The target is importin subunit beta-1 from flowering plants (Mesangiospermae), a receptor that carries proteins into the nucleus. The site is a helical surface where hydrophobic side chains and small glycines lie beside a few polar residues.

Target sequence, possibly only part of the protein: MFVMPMLQSAAELSAHTSEADDEKLEYTNLLRNGILEAYSGIFQGIKNSTKTQLLIPHALHILQFLHSIYMEKDMDDVVMKTAIGVLGDLADTLGSNASSLFQQSLSSRDILSECLSSEDHLIKESAEWARLAIGRAIYV

Starting minibinder, 66 residues: SRPRREAVFSVSFDADGNVVAVLGVRPGPDPEINRALIRFFRALLPHAKDPEVRAKIEEAIRALES

The predicted pose of the binder on its target:
């Protein structure tokens, strides 16, 4: 299925806005969250199929997307919660096939660490799950 | 004001990659982003078997074209 390139195109456009307008920033965060939720749905839908390795190139682009929005600092809380869920879904779906991707991604460690320290109970709970999934993917 | 704030669109897929649900799109102020979303929704049409889902995709495209 080739919807991934179009979703990636929308993600790339949303990752580079520097607009300070409150309305545009709010829309951008809601767009980022919609994109991340779609990624999570794709990974969860394909989990346990023989097709999971087809997602490896797209996983790289997803990690690059998360890196771009994380580097803007003060990532929106809703986007942060969905992002940590996507990291967990990626690890859970791809298993050891994602090991090099996670080892090369500097932002995934920082996102995880920040979410584990979050005062938001739901973010922290999601981060705990993601930590275990990423651990299984990296460490056999 | 509440759950709508979490995303400007929502799309659901089944295990075979078919589109099984599309929930409203909110067009944004940046026409370049709106055009990218049009391309995304058009790419969903071959993967949507349910006529109601196809109609929702076409409604989303029309909203983005406005």
């Amino acid at each position: 299925m080739f919807v991934m390139p179009m979703l990636q195109s929308a993600a790339e456009l949303s990752a580079h806005t520097s607009e300070a307008d409150d309305e545009k920033l709010e829309y951008t965060n809601l767009l980022r969250n919609g994109i991340l939720e779609a990624y999570s749905g794709i990974f969860q839908g394909i989990k346990n199929s023989t097709k999971t390795q087809l997602l490896i190139p797209h996983a790289l682009h997803i990690l690059q997307f998360l890196h771009s929005i994380y580097m803007e600092k003060d990532m929106d809380d809703v986007v942060m919660k969905t992002a940590i869920g996507v990291l967990g879904d990626l690890a859970d779906t791809l298993g050891s096939n994602a090991s090099s991707l996670f080892q090369q991604s500097l932002s995934s460690r920082d996102i995880l660490s920040e979410c584990l320290s979050s005062e938001d109970h739901l973010i922290k709970e999601s981060a705990e799950w993601a930590r275990l999934a990423i651990g299984r993917a990296i460490y056999v | 004001s509440r759950p709508r704030r979490e995303a400007v669109f929502s799309v659901s897929f089944d295990a075979d990659g078919n589109v099984v649900a599309v929930l409203g799109v909110r067009p944004g102020p940046d026409p370049e982003i709106n055009r990218a979303l049009i391309r995304f929704f058009r790419a969903l049409l071959p993967h949507a078997k349910d006529p109601e889902v196809r109609a929702k995709i076409e409604e989303a495209i029309r909203a983005l074209e406005s």

Every structure and binding outcome here is computed, with no experiment behind it.

In the starting model, the binder's loop residues Val8 and Phe9 cover target Tyr27, Leu30, Leu31, Gly34 and Ile35. The binder's first helix presents Ile33, Leu37, Phe40 and Leu44 to target Val3, Met6, Leu7, Leu13 and Leu31. Each step makes substitutions in the working design, the best binder so far, and only improvements are carried forward.

Step 1 changes Arg5 to Ile, Phe13 to Met, Ala15 to Asp and Leu44 to Trp, and the predicted verdict is detrimental. Phe13, on the binder's first strand, normally rests on target Ile42, and Leu44 on target Val3. Reshaping either contact may spoil the fit, but the variant cannot be placed reliably, so its contacts are unknown.

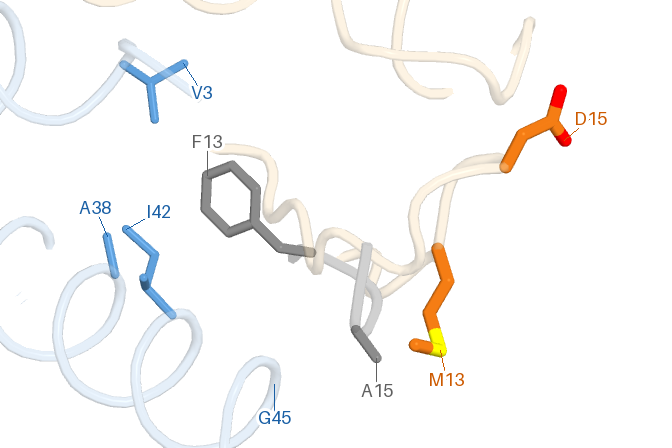
Phe13 to Met and Ala15 to Asp, with old side chains gray, new ones orange, and target Val3, Ala38, Ile42 and Gly45 blue. Here and below, any dashes link polar atoms that lie close in one sampled model; only those that persist from model to model count as bonds in the text.

In step 2, Ala15 to Thr, Ile33 to Lys and Leu37 to Arg shift predicted binding very unfavorably. Ile33 and Leu37 both meet target Leu31, and Ile33 also reaches target Leu13. No dependable pose emerges, plausibly because leucines offer nothing to compensate a buried charge.

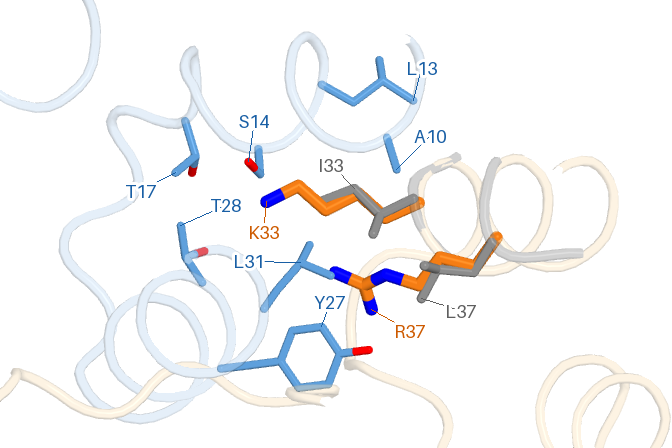
Ile33 to Lys and Leu37 to Arg, near target Leu13, Tyr27 and Leu31.

For step 3, Phe9 to Val, Ala15 to Leu and Glu32 to Gln, computed affinity declines. Phe9 covers target Gly34 and Ile35, and Glu32 leans on target Leu13. Glycine leaves room on a helix that a ring can fill and valine may not, although the variant's uncertain placement leaves the cause open.

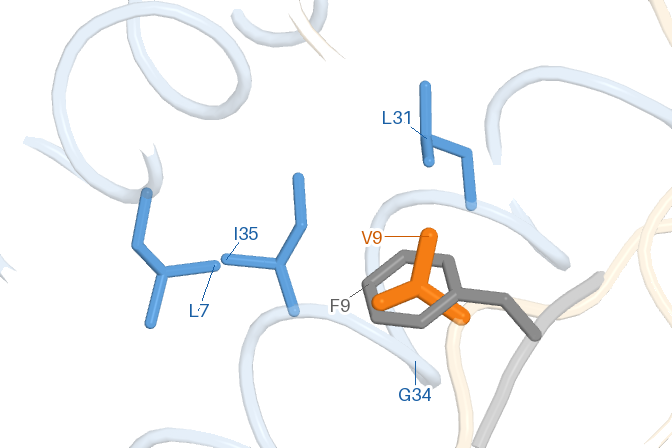
Phe9 to Val, with target Leu7, Leu31, Gly34 and Ile35.

The step 4 binder, bearing only Gly28 to Met, is predicted to stick far worse than the working design. The backbone of this loop glycine hydrogen-bonds to target Tyr27. The variant finds no convincing pose, suggesting that the loop needs glycine's backbone angles or lacks space for a large side chain.

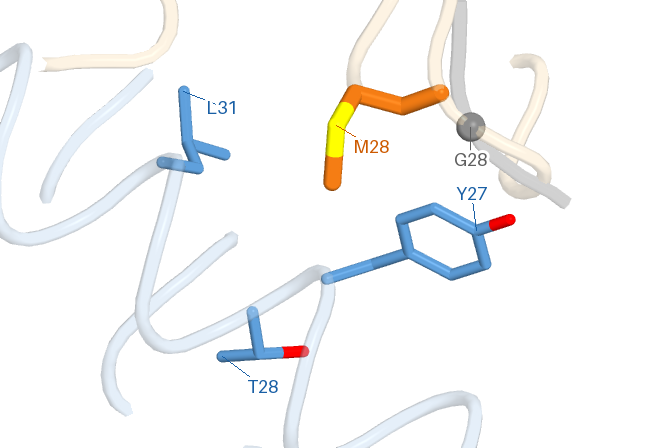
Gly28 to Met, with target Tyr27, Thr28 and Leu31.

Step 5 combines Ala7 to Leu, Ala43 to Leu and Leu44 to Phe, and the modelled effect is detrimental. Ala7 skims the target helix around Asn33 and Glu37, while Ala43 and Leu44 lie by target Val3. Each replacement adds bulk, so crowding is possible, but there is no reliable pose to confirm it.

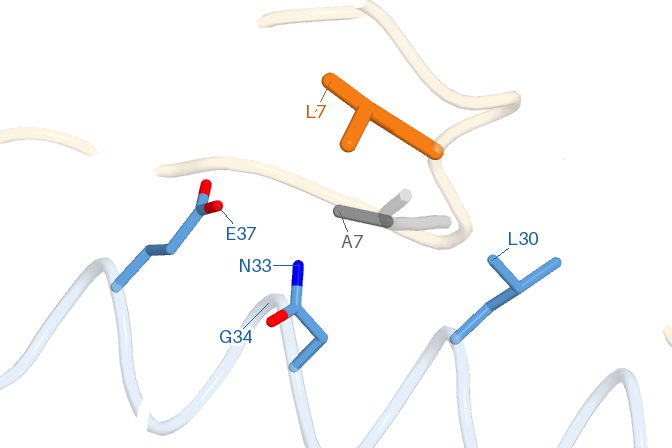
Ala7 to Leu, with target Leu30, Asn33, Gly34 and Glu37.

In step 6, Glu6 to Ser, Ala36 to Thr, Leu37 to Phe and Arg39 to Pro shift predicted binding unfavorably. Glu6 originally touches target Val78 and makes a backbone hydrogen bond to target Asn33. The other three sit in the binder's first helix, which proline could distort because it lacks an amide hydrogen. The new contacts remain unresolved.

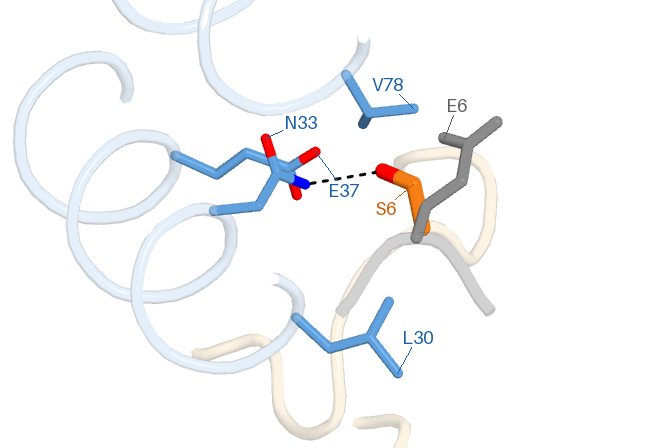
Glu6 to Ser, with target Leu30, Asn33, Glu37 and Val78.

For step 7, Arg4 to Leu, Glu6 to Pro and Phe9 to Trp, expected affinity falls. Arg4 has no lasting contact to lose. Proline may strain the loop beside target Asn33, or tryptophan may overfill the space above target Gly34; the pose is too uncertain to decide.

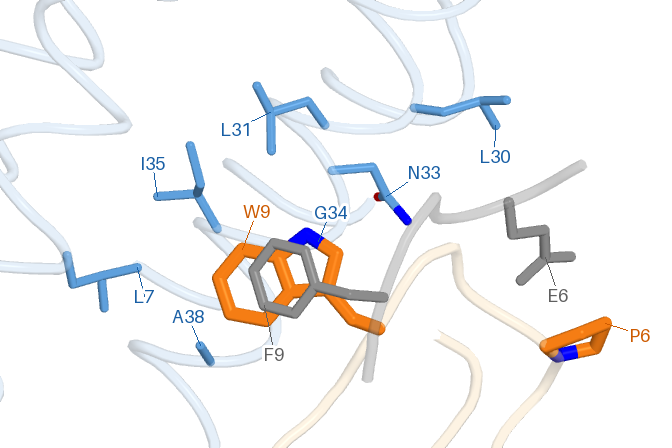
Phe9 to Trp and Glu6 to Pro, near target Asn33, Gly34 and Ile35.

The step 8 binder, bearing Arg2 to Pro, Glu6 to Arg, Gly24 to Pro and Pro29 to Arg, is predicted to stick far better, and becomes the working design. The contacts do not explain so large a gain. Arg6 gives up target Asn33 and Val78 to brush Leu30, and Arg29 leaves target Tyr27 to graze Glu23, although binder Ala43 now settles on target Val3. Neither new proline holds a target contact. They may stiffen their loops, but no single substitution can take the credit.

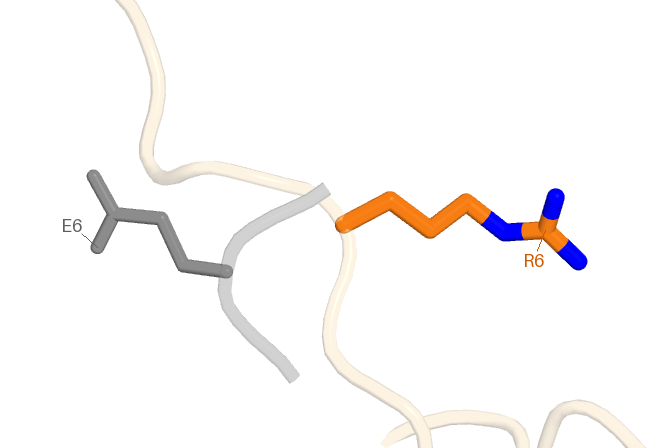
Glu6 to Arg, with no target residue near enough to be drawn.

Step 9 introduces Ser10 to Tyr, Ala15 to Asn, Gly28 to Val and Ala36 to Tyr, and the computed verdict is strongly detrimental. Ala36 fits against target Ala10, where tyrosine may be too large. The variant has no trustworthy pose, and step 4 suggests that losing Gly28 could suffice.

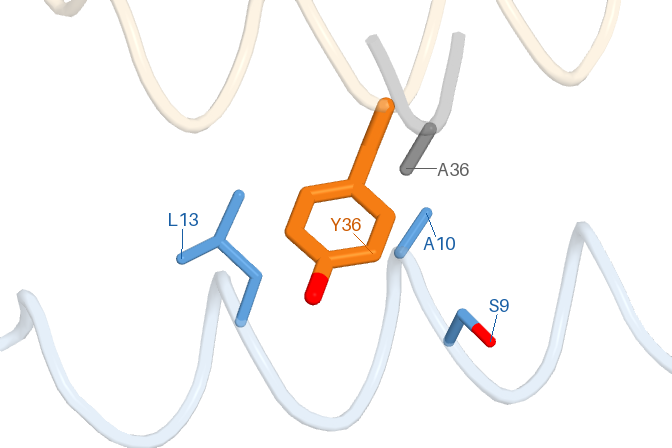
Ala36 to Tyr, with target Ser9, Ala10 and Leu13.

In step 10, Arg5 to His, Arg6 to Glu, Phe9 to Lys and Ile33 to Val move predicted binding sharply downward. Beforehand, Arg5 lies on target Val78, and Phe9 on target Leu31, Gly34 and Ile35. Lysine seems ill suited to that nonpolar patch, and valine shortens position 33, but the new arrangement is undetermined.

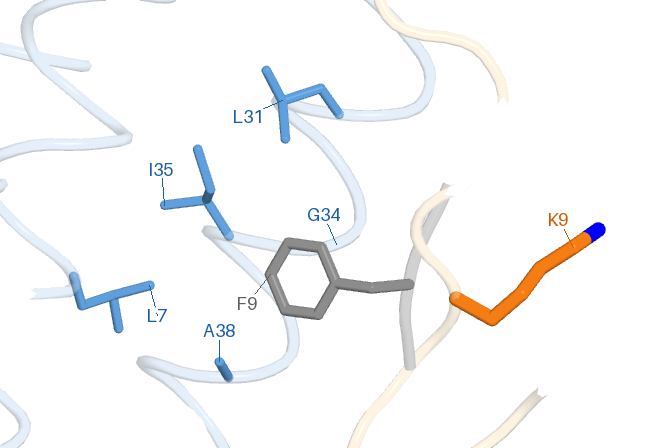
Phe9 to Lys, near target Leu31, Gly34, Ile35 and Ala38.

For step 11, Val8 to Leu, Asp16 to Lys and Arg29 to Pro, modelled affinity declines. Leu8 keeps valine's partners, target Tyr27, Leu30 and Leu31, and makes a backbone hydrogen bond with Leu30. Pro29 regains target Tyr27, while Lys16 loses a faint contact with target Gly45. Binder Phe9 slips off target Leu31, so the cost may lie in a disturbed neighbor.

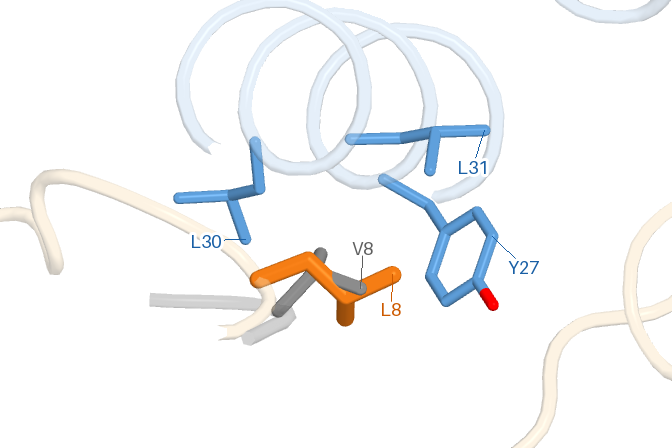
Val8 to Leu, with target Tyr27, Leu30 and Leu31.

The step 12 binder, bearing Val8 to Leu, Arg29 to Glu and Ala43 to Glu, is expected to stick far worse. Ala43 sits against target Val3, a poor partner for a carboxylate, and Leu8 recurs from the previous step. Without a credible pose, the contributions cannot be separated.

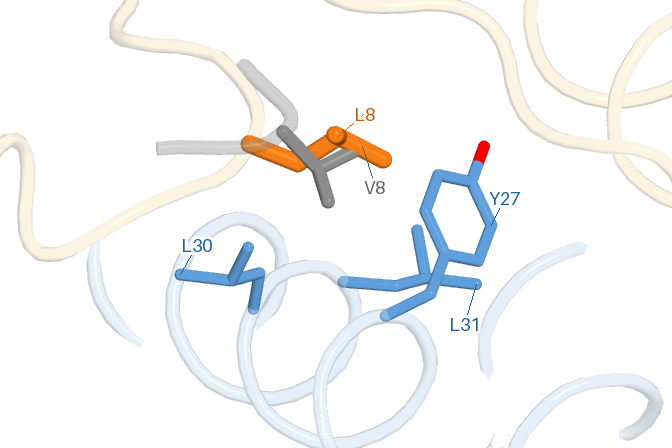
Val8 to Leu, beside target Tyr27, Leu30 and Leu31.

Step 13 changes Gly17 to Asn, Gly28 to Trp and Leu37 to Tyr, and is predicted to be strongly detrimental. Large rings replace the glycine beside target Tyr27 and the leucine on target Leu31. The complex cannot be modelled with confidence, but the result matches both earlier replacements of Gly28.

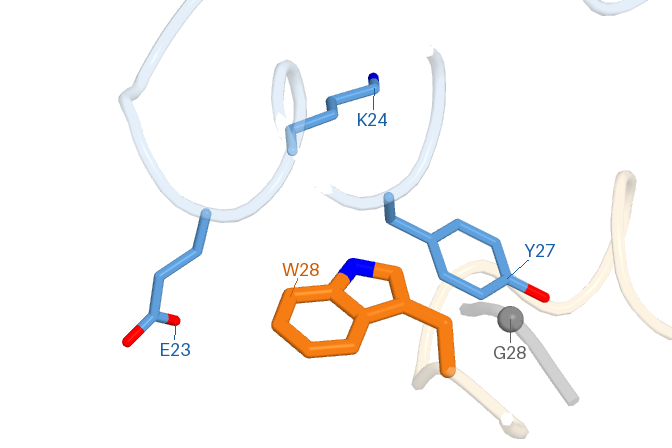
Gly28 to Trp, with target Glu23, Lys24 and Tyr27.

In step 14, Asp16 to Asn, Arg26 to Ala and Ala43 to Ser probably shift predicted binding unfavorably. Ala26 keeps the backbone hydrogen bond to target Tyr27 but loses arginine's packing against it, and binder Phe9 again leaves target Leu31. These losses may outweigh the wider contact of Ser43 with target Phe2, Val3 and Met6.

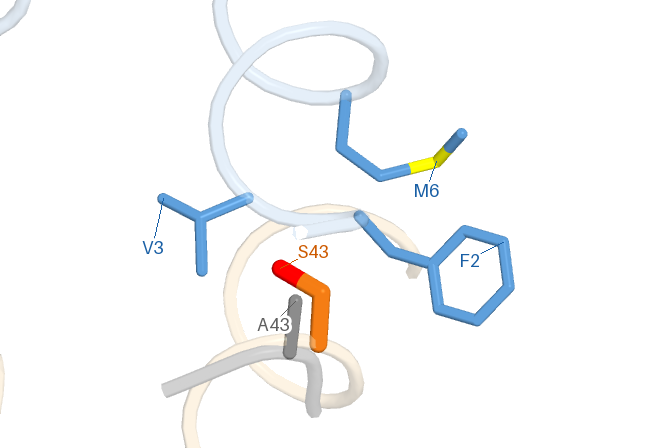
Ala43 to Ser, with target Phe2, Val3 and Met6.

For step 15, Asp16 to Thr alone, computed affinity improves, and the substitution is kept. Both residues only graze target Gly45, so contacts do not account for the gain. Threonine may suit the loop's shape, or removing the charge may help, though asparagine showed no benefit in the mixed step 14.

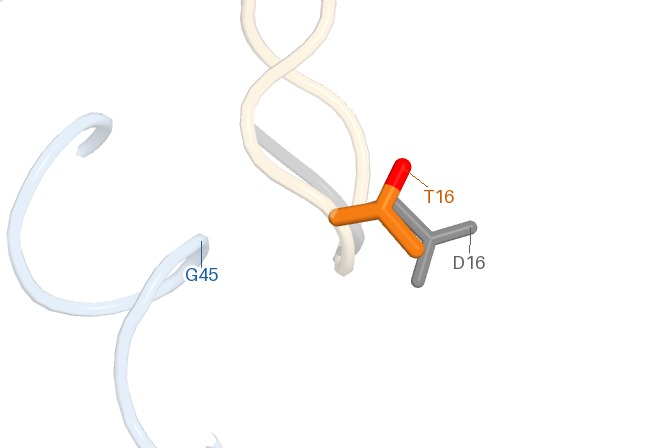
Asp16 to Thr, with target Gly45.

The step 16 binder, bearing Ala7 to Ser, Gly17 to Tyr and Arg29 to Glu, is predicted to stick better, and all three enter the working design. Ser7 hydrogen-bonds to target Asn33 and Glu37, which alanine's methyl cannot do. Where Gly17 only brushes target Gly45, Tyr17 bonds to it backbone to backbone and lies on target Ile42 and Ile46. Position 29 trades a salt bridge with target Asp21, present in the preceding model, for a slight touch of target Lys24, and binder Arg6 gains target Val78. The added contacts plausibly outweigh the lost bridge, though none is tested alone.

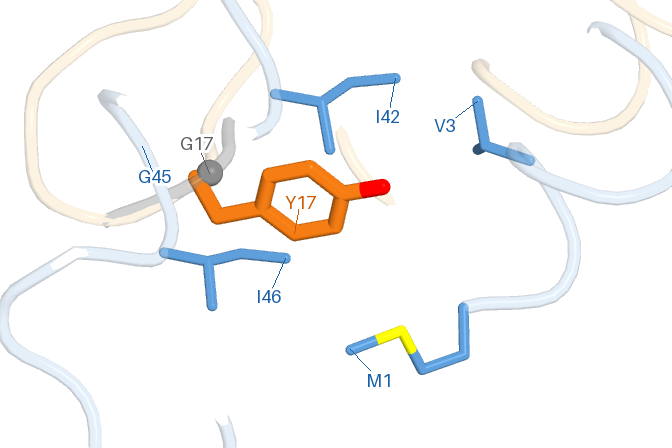
Gly17 to Tyr, near target Ile42, Gly45 and Ile46.

Step 17 changes Arg39 to Tyr; the predicted effect is inconsequential, so arginine stays. Both side chains lean on target Met6 from the binder's helix, suggesting that arginine's aliphatic stem serves as well as a ring.

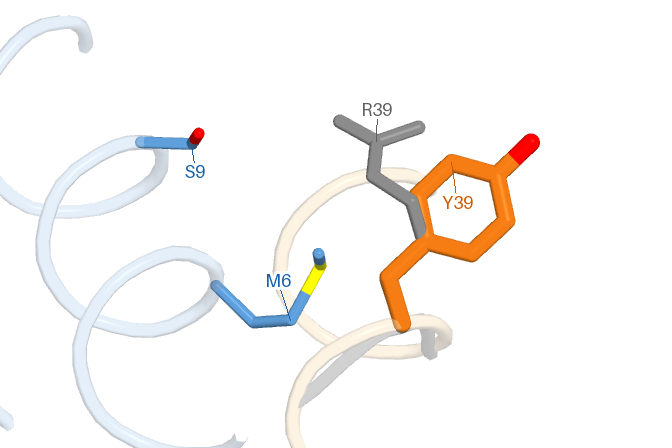
Arg39 to Tyr, with target Met6 and Ser9.

The best design carries the substitutions of steps 8, 15 and 16, and is predicted to bind far better than the start: SPPRRRSVFSVSFDATYNVVAVLPVRPGEDPEINRALIRFFRALLPHAKDPEVRAKIEEAIRALES

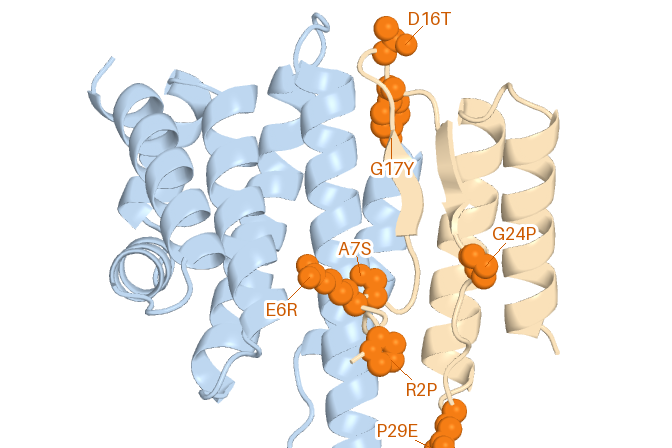
The final complex, with the target pale blue, the binder pale orange and side chains that differ from the start as orange spheres.

The predictions favor a binder that surrounds target Leu31 with nonpolar side chains, here Val8, Phe9, Ile33 and Leu37, with the Phe9 ring lying over target Gly34. Binder Phe40, Ala43 and Leu44 cover the patch around target Val3, small Ala36 faces target Ala10, and the rings of Phe13 and Tyr17 meet target Ile42. The favored polar contacts are a small hydroxyl at binder position 7 for target Asn33 and Glu37, and backbone hydrogen bonds from binder Arg26 and Gly28 to target Tyr27.

The models also prefer Thr16 to aspartate, accept arginine or tyrosine at 39, and favor Pro2, Arg6 and Pro24 as part of a group. They most clearly disfavor replacing Gly28. On the weaker evidence of combined substitutions, they also disfavor charges at binder positions 9, 33, 37 and 43, resizing Phe9, extra bulk at 8, 36, 37 or 44, and proline within the contact helix.